# A minibinder against archaeal histone HAN1 subunit A

The starting design is a 75-residue, three-helix minibinder that lies against archaeal histone HAN1 subunit A, mainly through its second and third helices. All structures and outcomes here are computed predictions, with no affinity measurements behind them.

Target sequence: MPILPVAPVSRLIREAGAKRVSESARDELAAILESYGLEVAQEAVGWANHAKRKTVKAEDIREAVKRIKPPRSGD

Starting design: SDEETERIVAEIRRLIESLPPSDRRILEAMIDLAREIRAEARRQGNPELAIIGRVIAVGALERARRLVEERRRAQ

In silico complex, binder last:
């Protein structure tokens, strides 16, 4: 049940180097972006609430991503 | 808000002027995706979808900043 517009998802995959993009690949990436985006959004809302703001700012998004992403290991 | 997203987009476009065309095209595709998600969120009246659009815009900005810094260090 992807709610993201799928045409720009297809364009993103093509710009990353794909010659062609199947409907299933497009839909799968859209679903992943929706799931990840919601997880980040929920965390970011928490950051805004803690700051007593009603508006989610870019800084809240950055903090949310840091909190969800595991630390990079290796290299 | 739409205003914050447009400020993010403007900053990305400024940063990518120094990047190779392939990087610029990918970042422009990410901008297009974020804008299309925001437009769809307005049509649906769906604030969670609007936040997903901002997540993607912030991600594009962080990628643009990372690529510019990497290019600077390689010189």
């Amino acid at each position: 049940m992807p709610i993201l517009p799928v045409a720009p998802v297809s364009r993103l995959i093509r710009e990353a180097g794909a010659k062609r993009v199947s409907e299933s690949a497009r839909d799968e990436l859209a679903a992943i972006l929706e799931s990840y985006g919601l997880e980040v959004a929920q965390e970011a809302v928490g950051w805004a609430n803690h700051a007593k703001r009603k508006t989610v700012k870019a800084e809240d998004i950055r903090e949310a991503v840091k909190r969800i992403k595991p630390p990079r290991s290796g290299d | 808000s739409d205003e914050e997203t447009e400020r993010i987009v403007a900053e990305i476009r400024r940063l990518i002027e120094s990047l190779p065309p392939s990087d610029r095209r990918i970042l422009e595709a990410m901008i297009d995706l974020a804008r299309e998600i925001r437009a769809e969120a307005r049509r649906q009246g769906n604030p969670e979808l609007a936040i997903i659009g901002r997540v993607i815009a912030v991600g594009a900005l962080e990628r643009a900043r990372r690529l510019v810094e990497e290019r600077r260090r390689a010189q």

Binder helix 2 runs from target L4 to A16, forming salt bridges with target R11 and E15. Helix 3 covers target G37, V40, A41, A58 and I61, and pairs a glutamate with target R62. Below, residues belong to the binder unless marked as the target's.

## E36L, N46R and E48Y

E36 rests on target P8, while N46 and E48 graze target I3 and L38, respectively. Replacing all three is expected to reduce affinity. The mutant has no reliable modelled position on the target, so contacts cannot explain the loss.

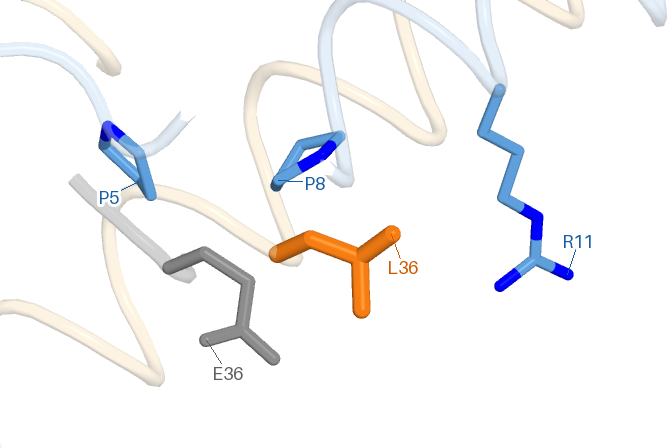
E36L beside target P5, P8 and R11, with the old side chain gray, the new one orange and target residues blue. Dashes in these pictures mark polar contacts in a single prediction; some don't hold up in repeat predictions, and the text doesn't count them.

## I37V and E62H

I37 lies against target L4 and P5, and E62 forms a salt bridge with target R62. This mutant scores below the starting design. Its placement is uncertain, but valine shortens a nonpolar side chain and histidine removes a negative charge; either could matter.

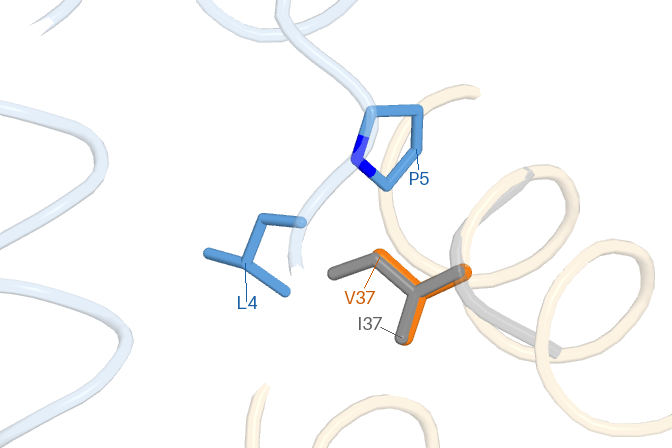
I37V with target L4 and P5.

## A29L and R65T

A29 meets target L12 and E15, while R65 sits near the like-charged target R62. Together the mutations are predicted to diminish binding. No dependable complex emerges, though crowding by leucine may outweigh any relief of charge repulsion.

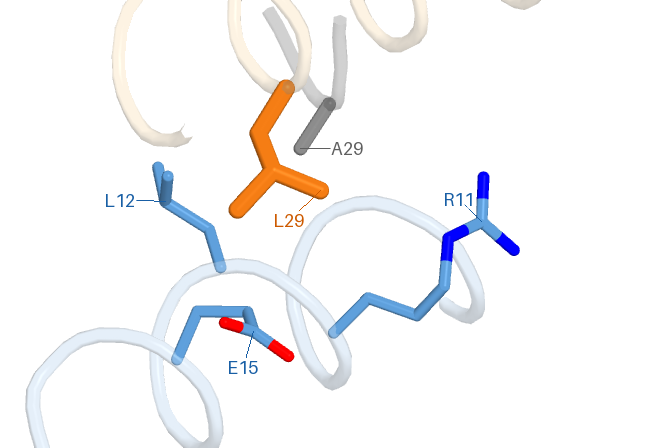
A29L with target R11, L12 and E15.

## E40Y and I52V

E40 brushes target I3 and P5, and I52 covers target G37. By the model, the mutant is less likely to bind, and its geometry is unresolved. Glycine leaves a hollow in a helix surface, which valine may fill less well than isoleucine.

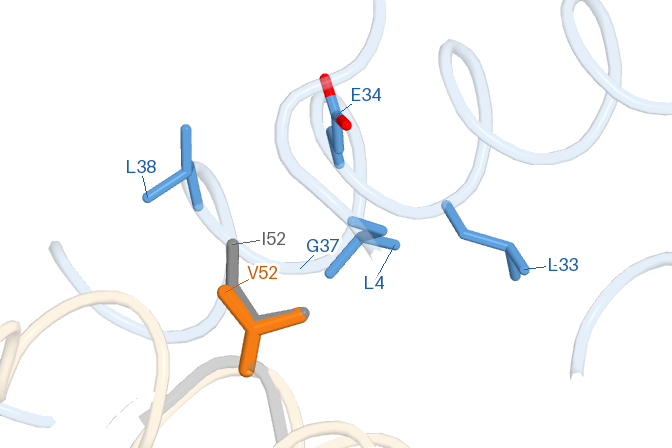
I52V with target L4, L33, E34, G37 and L38.

## I26R and A29L

I26 contacts target E15 and A16, one turn from A29 on target L12 and E15. The pair scores below the starting design, which remains the best design so far. No convincing arrangement is found. Both mutants containing A29L fare worse, hinting at limited room there, although neither isolates it.

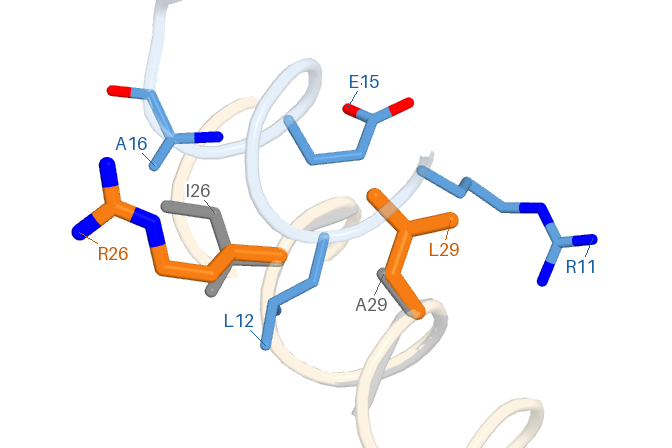
A29L and I26R laid onto the earlier design's pose, with target R11, L12, E15 and A16.

## S22K and I51A

S22 has no lasting contact with the target, whereas I51 presses on target A41. These mutations are predicted to boost binding greatly, and both are carried forward.

K22 also lacks a steady partner, and A51 only skims target A41. Nearby, V55 gains target G37 and A41 while leaving target I61. Removing the β-branched isoleucine may let helix 3 settle more comfortably, though a contribution from lysine cannot be excluded.

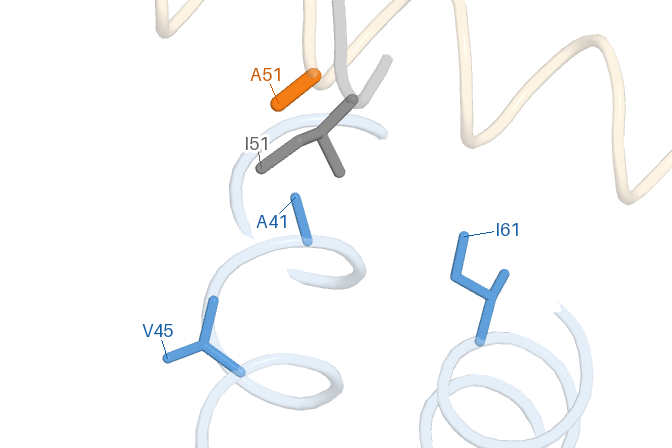
I51A with target A41, V45 and I61.

## L33V, L49V and V55A

L33 touches target P8, L49 meets target I3, and V55 spans target G37, V40 and A41. Shortening all three is expected to reduce affinity sharply relative to the new best design. The model cannot place this mutant reliably, plausibly because both helices lose nonpolar packing.

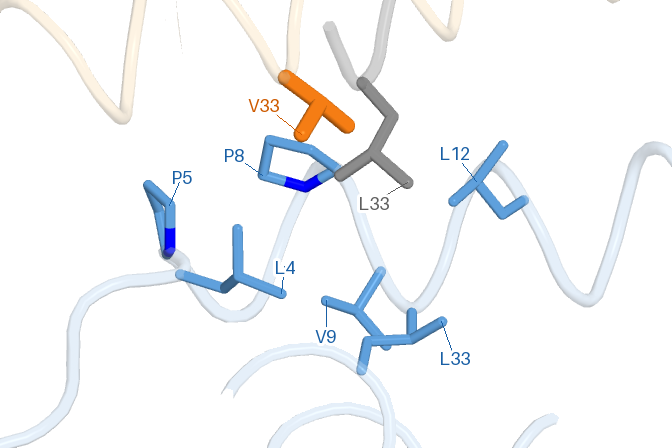
Binder L33V with target L4, P5, P8, V9, L12 and L33.

## D32Y, L49D and E62D

D32 and E62 form salt bridges with target R11 and R62, respectively, and L49 leans on target I3. The combination is predicted to be severely damaging. With no trustworthy structure, possible causes include a lost charge at 32, a shorter reach at 62 and a carboxylate facing a nonpolar partner at 49.

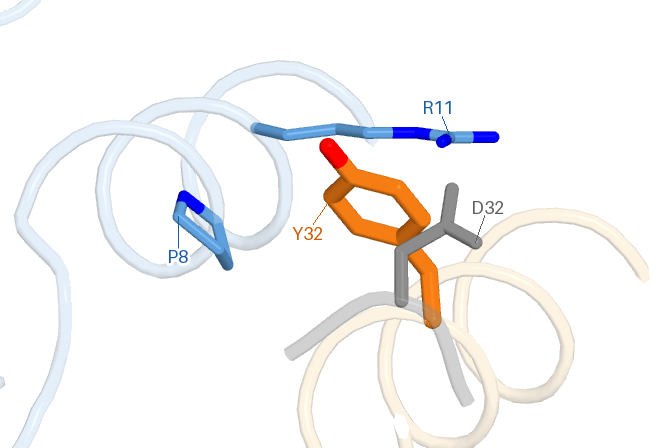
D32Y with target P8 and R11.

## E4Y and A29E

E4 lightly touches target T55, V56 and K57, and A29 sits against target L12 and E15. The mutant scores far below the best design so far. Its binding mode is undefined, but glutamate at 29 would bring bulk and a like charge toward target E15.

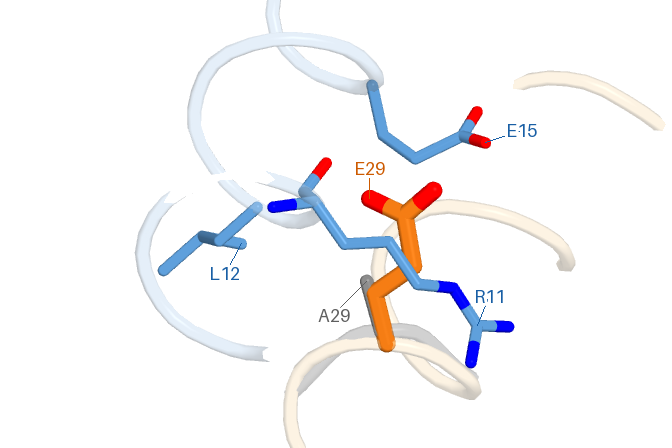
A29E superimposed on the earlier design's pose, with target R11, L12 and E15.

## E28R and V58F

E28 makes no consistent target contact, while V58 nestles against target A58 and I61. The model rates this mutant much less likely to bind and offers no firm placement. The aromatic ring may be too large for the valine's site.

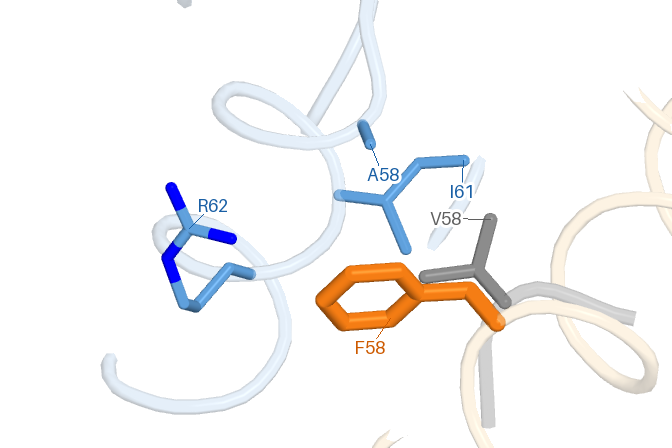
Binder V58F with target A58, I61 and R62.

## I26F, I37T and Q44E

I26 rests on target E15, I37 meets target L4 and P5, and Q44 just reaches target I3. The set is predicted to diminish binding and is not kept.

F26 spreads across target L12, E15 and A16, and A29 gains target R11. However, T37 retains only target L4, and E44 has no steady partner. Broader contact at one end of helix 2 may not repay losses at the other, but the contacts identify no single cause.

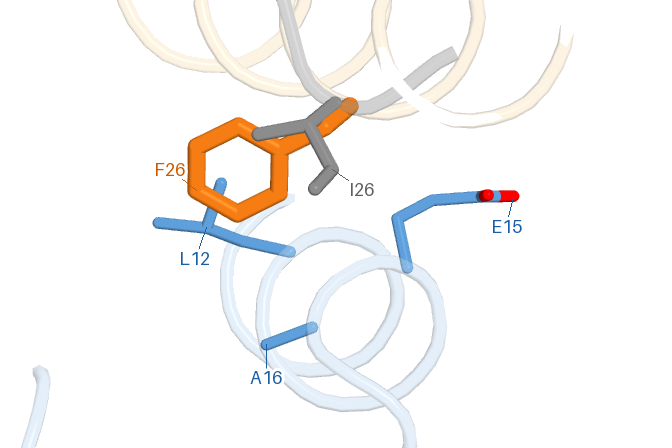
I26F with target L12, E15 and A16.

## L33F, I52A and V55A

L33 contacts target P8; I52 covers target E34, G37 and L38; and V55 meets target G37, V40 and A41. This combination is expected to reduce affinity substantially. No credible complex results, perhaps because the alanines strip away much of the packing surface of helix 3.

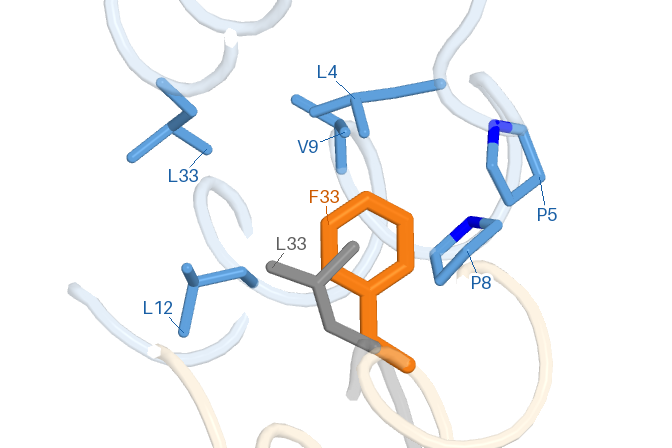
Binder L33F laid onto the earlier design's pose, with target L4, P5, P8, V9, L12 and L33.

## D32Q, I37T and A51L

D32 pairs with target R11, I37 lies on target L4 and P5, and A51 grazes target A41. The mutations are expected to enhance affinity, and all three join the best design so far.

Q32 replaces the salt bridge with a hydrogen bond to target R11, T37 keeps target L4, and L51 packs against target A41 and V56. Elsewhere, L33 gains target V9, V55 trades target G37 for I61, and I52 loses target E34.

Leucine branches farther from the backbone than isoleucine and suits helices better, so shape may matter more than smallness at 51. No mutation is isolated, however, and I37T also appears in a mutant that scores lower.

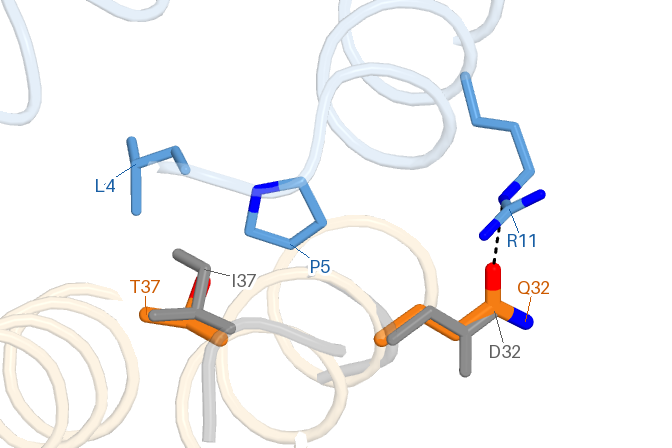
I37T and D32Q with target L4, P5 and R11.

## E40M and V58F

E40 makes glancing contact with target I3, and V58 fits against target A58 and I61. The mutant scores far below the best design so far.

M40 reaches target P5, F58 adds target K57, and Q32 gains target P8. Yet R54 loses its hydrogen bond to the backbone of target V56, L51 leaves that same residue, and A29 parts from target E15. The ring may wedge helix 3 away from the target loop, which would fit both V58F results.

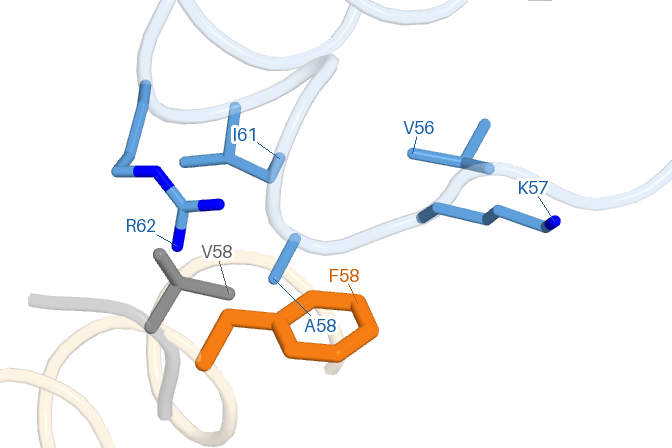
Binder V58F with target V56, K57, A58, I61 and R62.

## L51W and R54Y

L51 contacts target A41 and V56, while R54 lies along target I61 and hydrogen-bonds to the backbone of target V56. The two aromatics are predicted to be highly damaging. Their positions are uncertain, but tryptophan may overfill its site, and tyrosine is unlikely to reproduce arginine's bonding geometry.

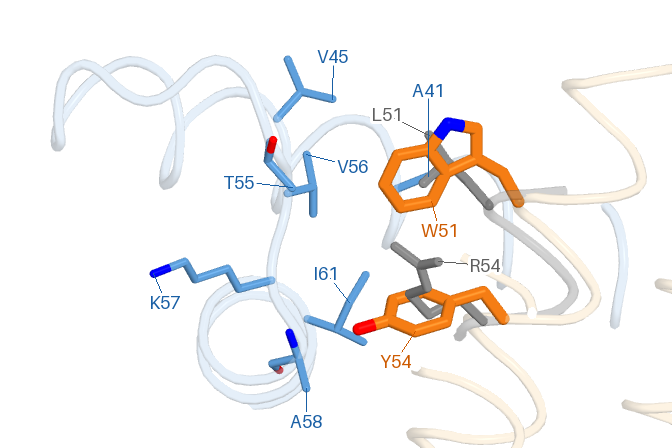
L51W and R54Y with target A41, V45, T55, V56, K57, A58 and I61.

## K22N, R25N and E62Y

K22 now brushes target E15 and A16, while R25 and E62 form salt bridges with target E15 and R62, respectively. By the model, this mutant is less likely to bind than the best design so far.

N22 has no steady contact. N25 and Y62 still touch their partners, but both salt bridges are gone. Their loss probably outweighs any benefit from R65 no longer lying near target R62.

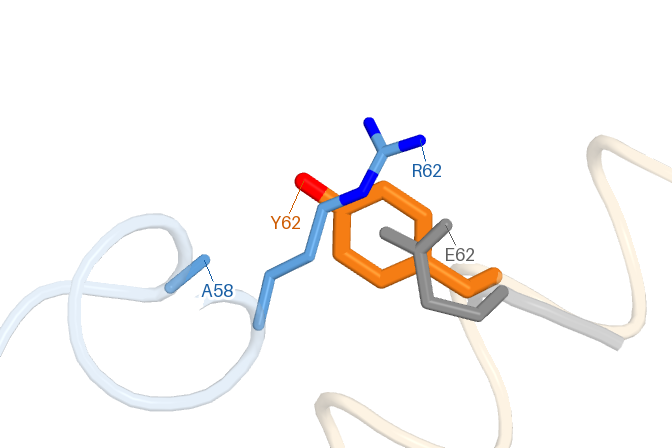
Binder E62Y with target A58 and R62.

## What the target asks of a binder

The best design overall carries S22K, D32Q, I37T and I51L. It scores far above the starting design, and its interface is predicted with confidence.

Final design: SDEETERIVAEIRRLIESLPPKDRRILEAMIQLARETRAEARRQGNPELALIGRVIAVGALERARRLVEERRRAQ

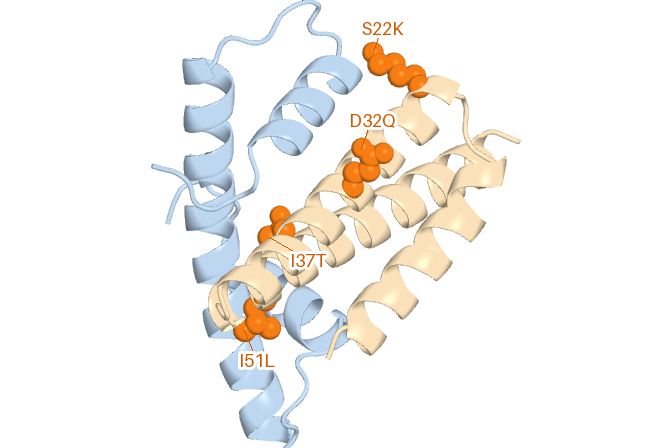
The whole final complex, with the target pale blue, the binder pale orange and side chains that differ from the start as orange spheres.

Because the mutations come in groups, preferences at single positions are inferences. The predictions favor an aliphatic face on helix 3: L49 on target I3, L51 on target A41 and V56, I52 over target G37 and L38, V55 on target V40, A41 and I61, and V58 on target A58 and I61. On helix 2, they favor a small residue at 29 against target L12 and E15, and leucine at 33 against target P8 and V9.

Around this core, they favor matched polar groups: R25 with target E15, E62 with target R62, and R54 with the backbone of target V56. Target R11 accepts a neutral hydrogen-bond partner at 32, with E36 supplying a salt bridge in the final model.

The predictions argue against bulk or negative charge at 29, aromatic rings at 51, 54 and 58, shorter side chains at 49, 52 and 55, and losing the charges at 25 and 62. They also appear to disfavor isoleucine at 51.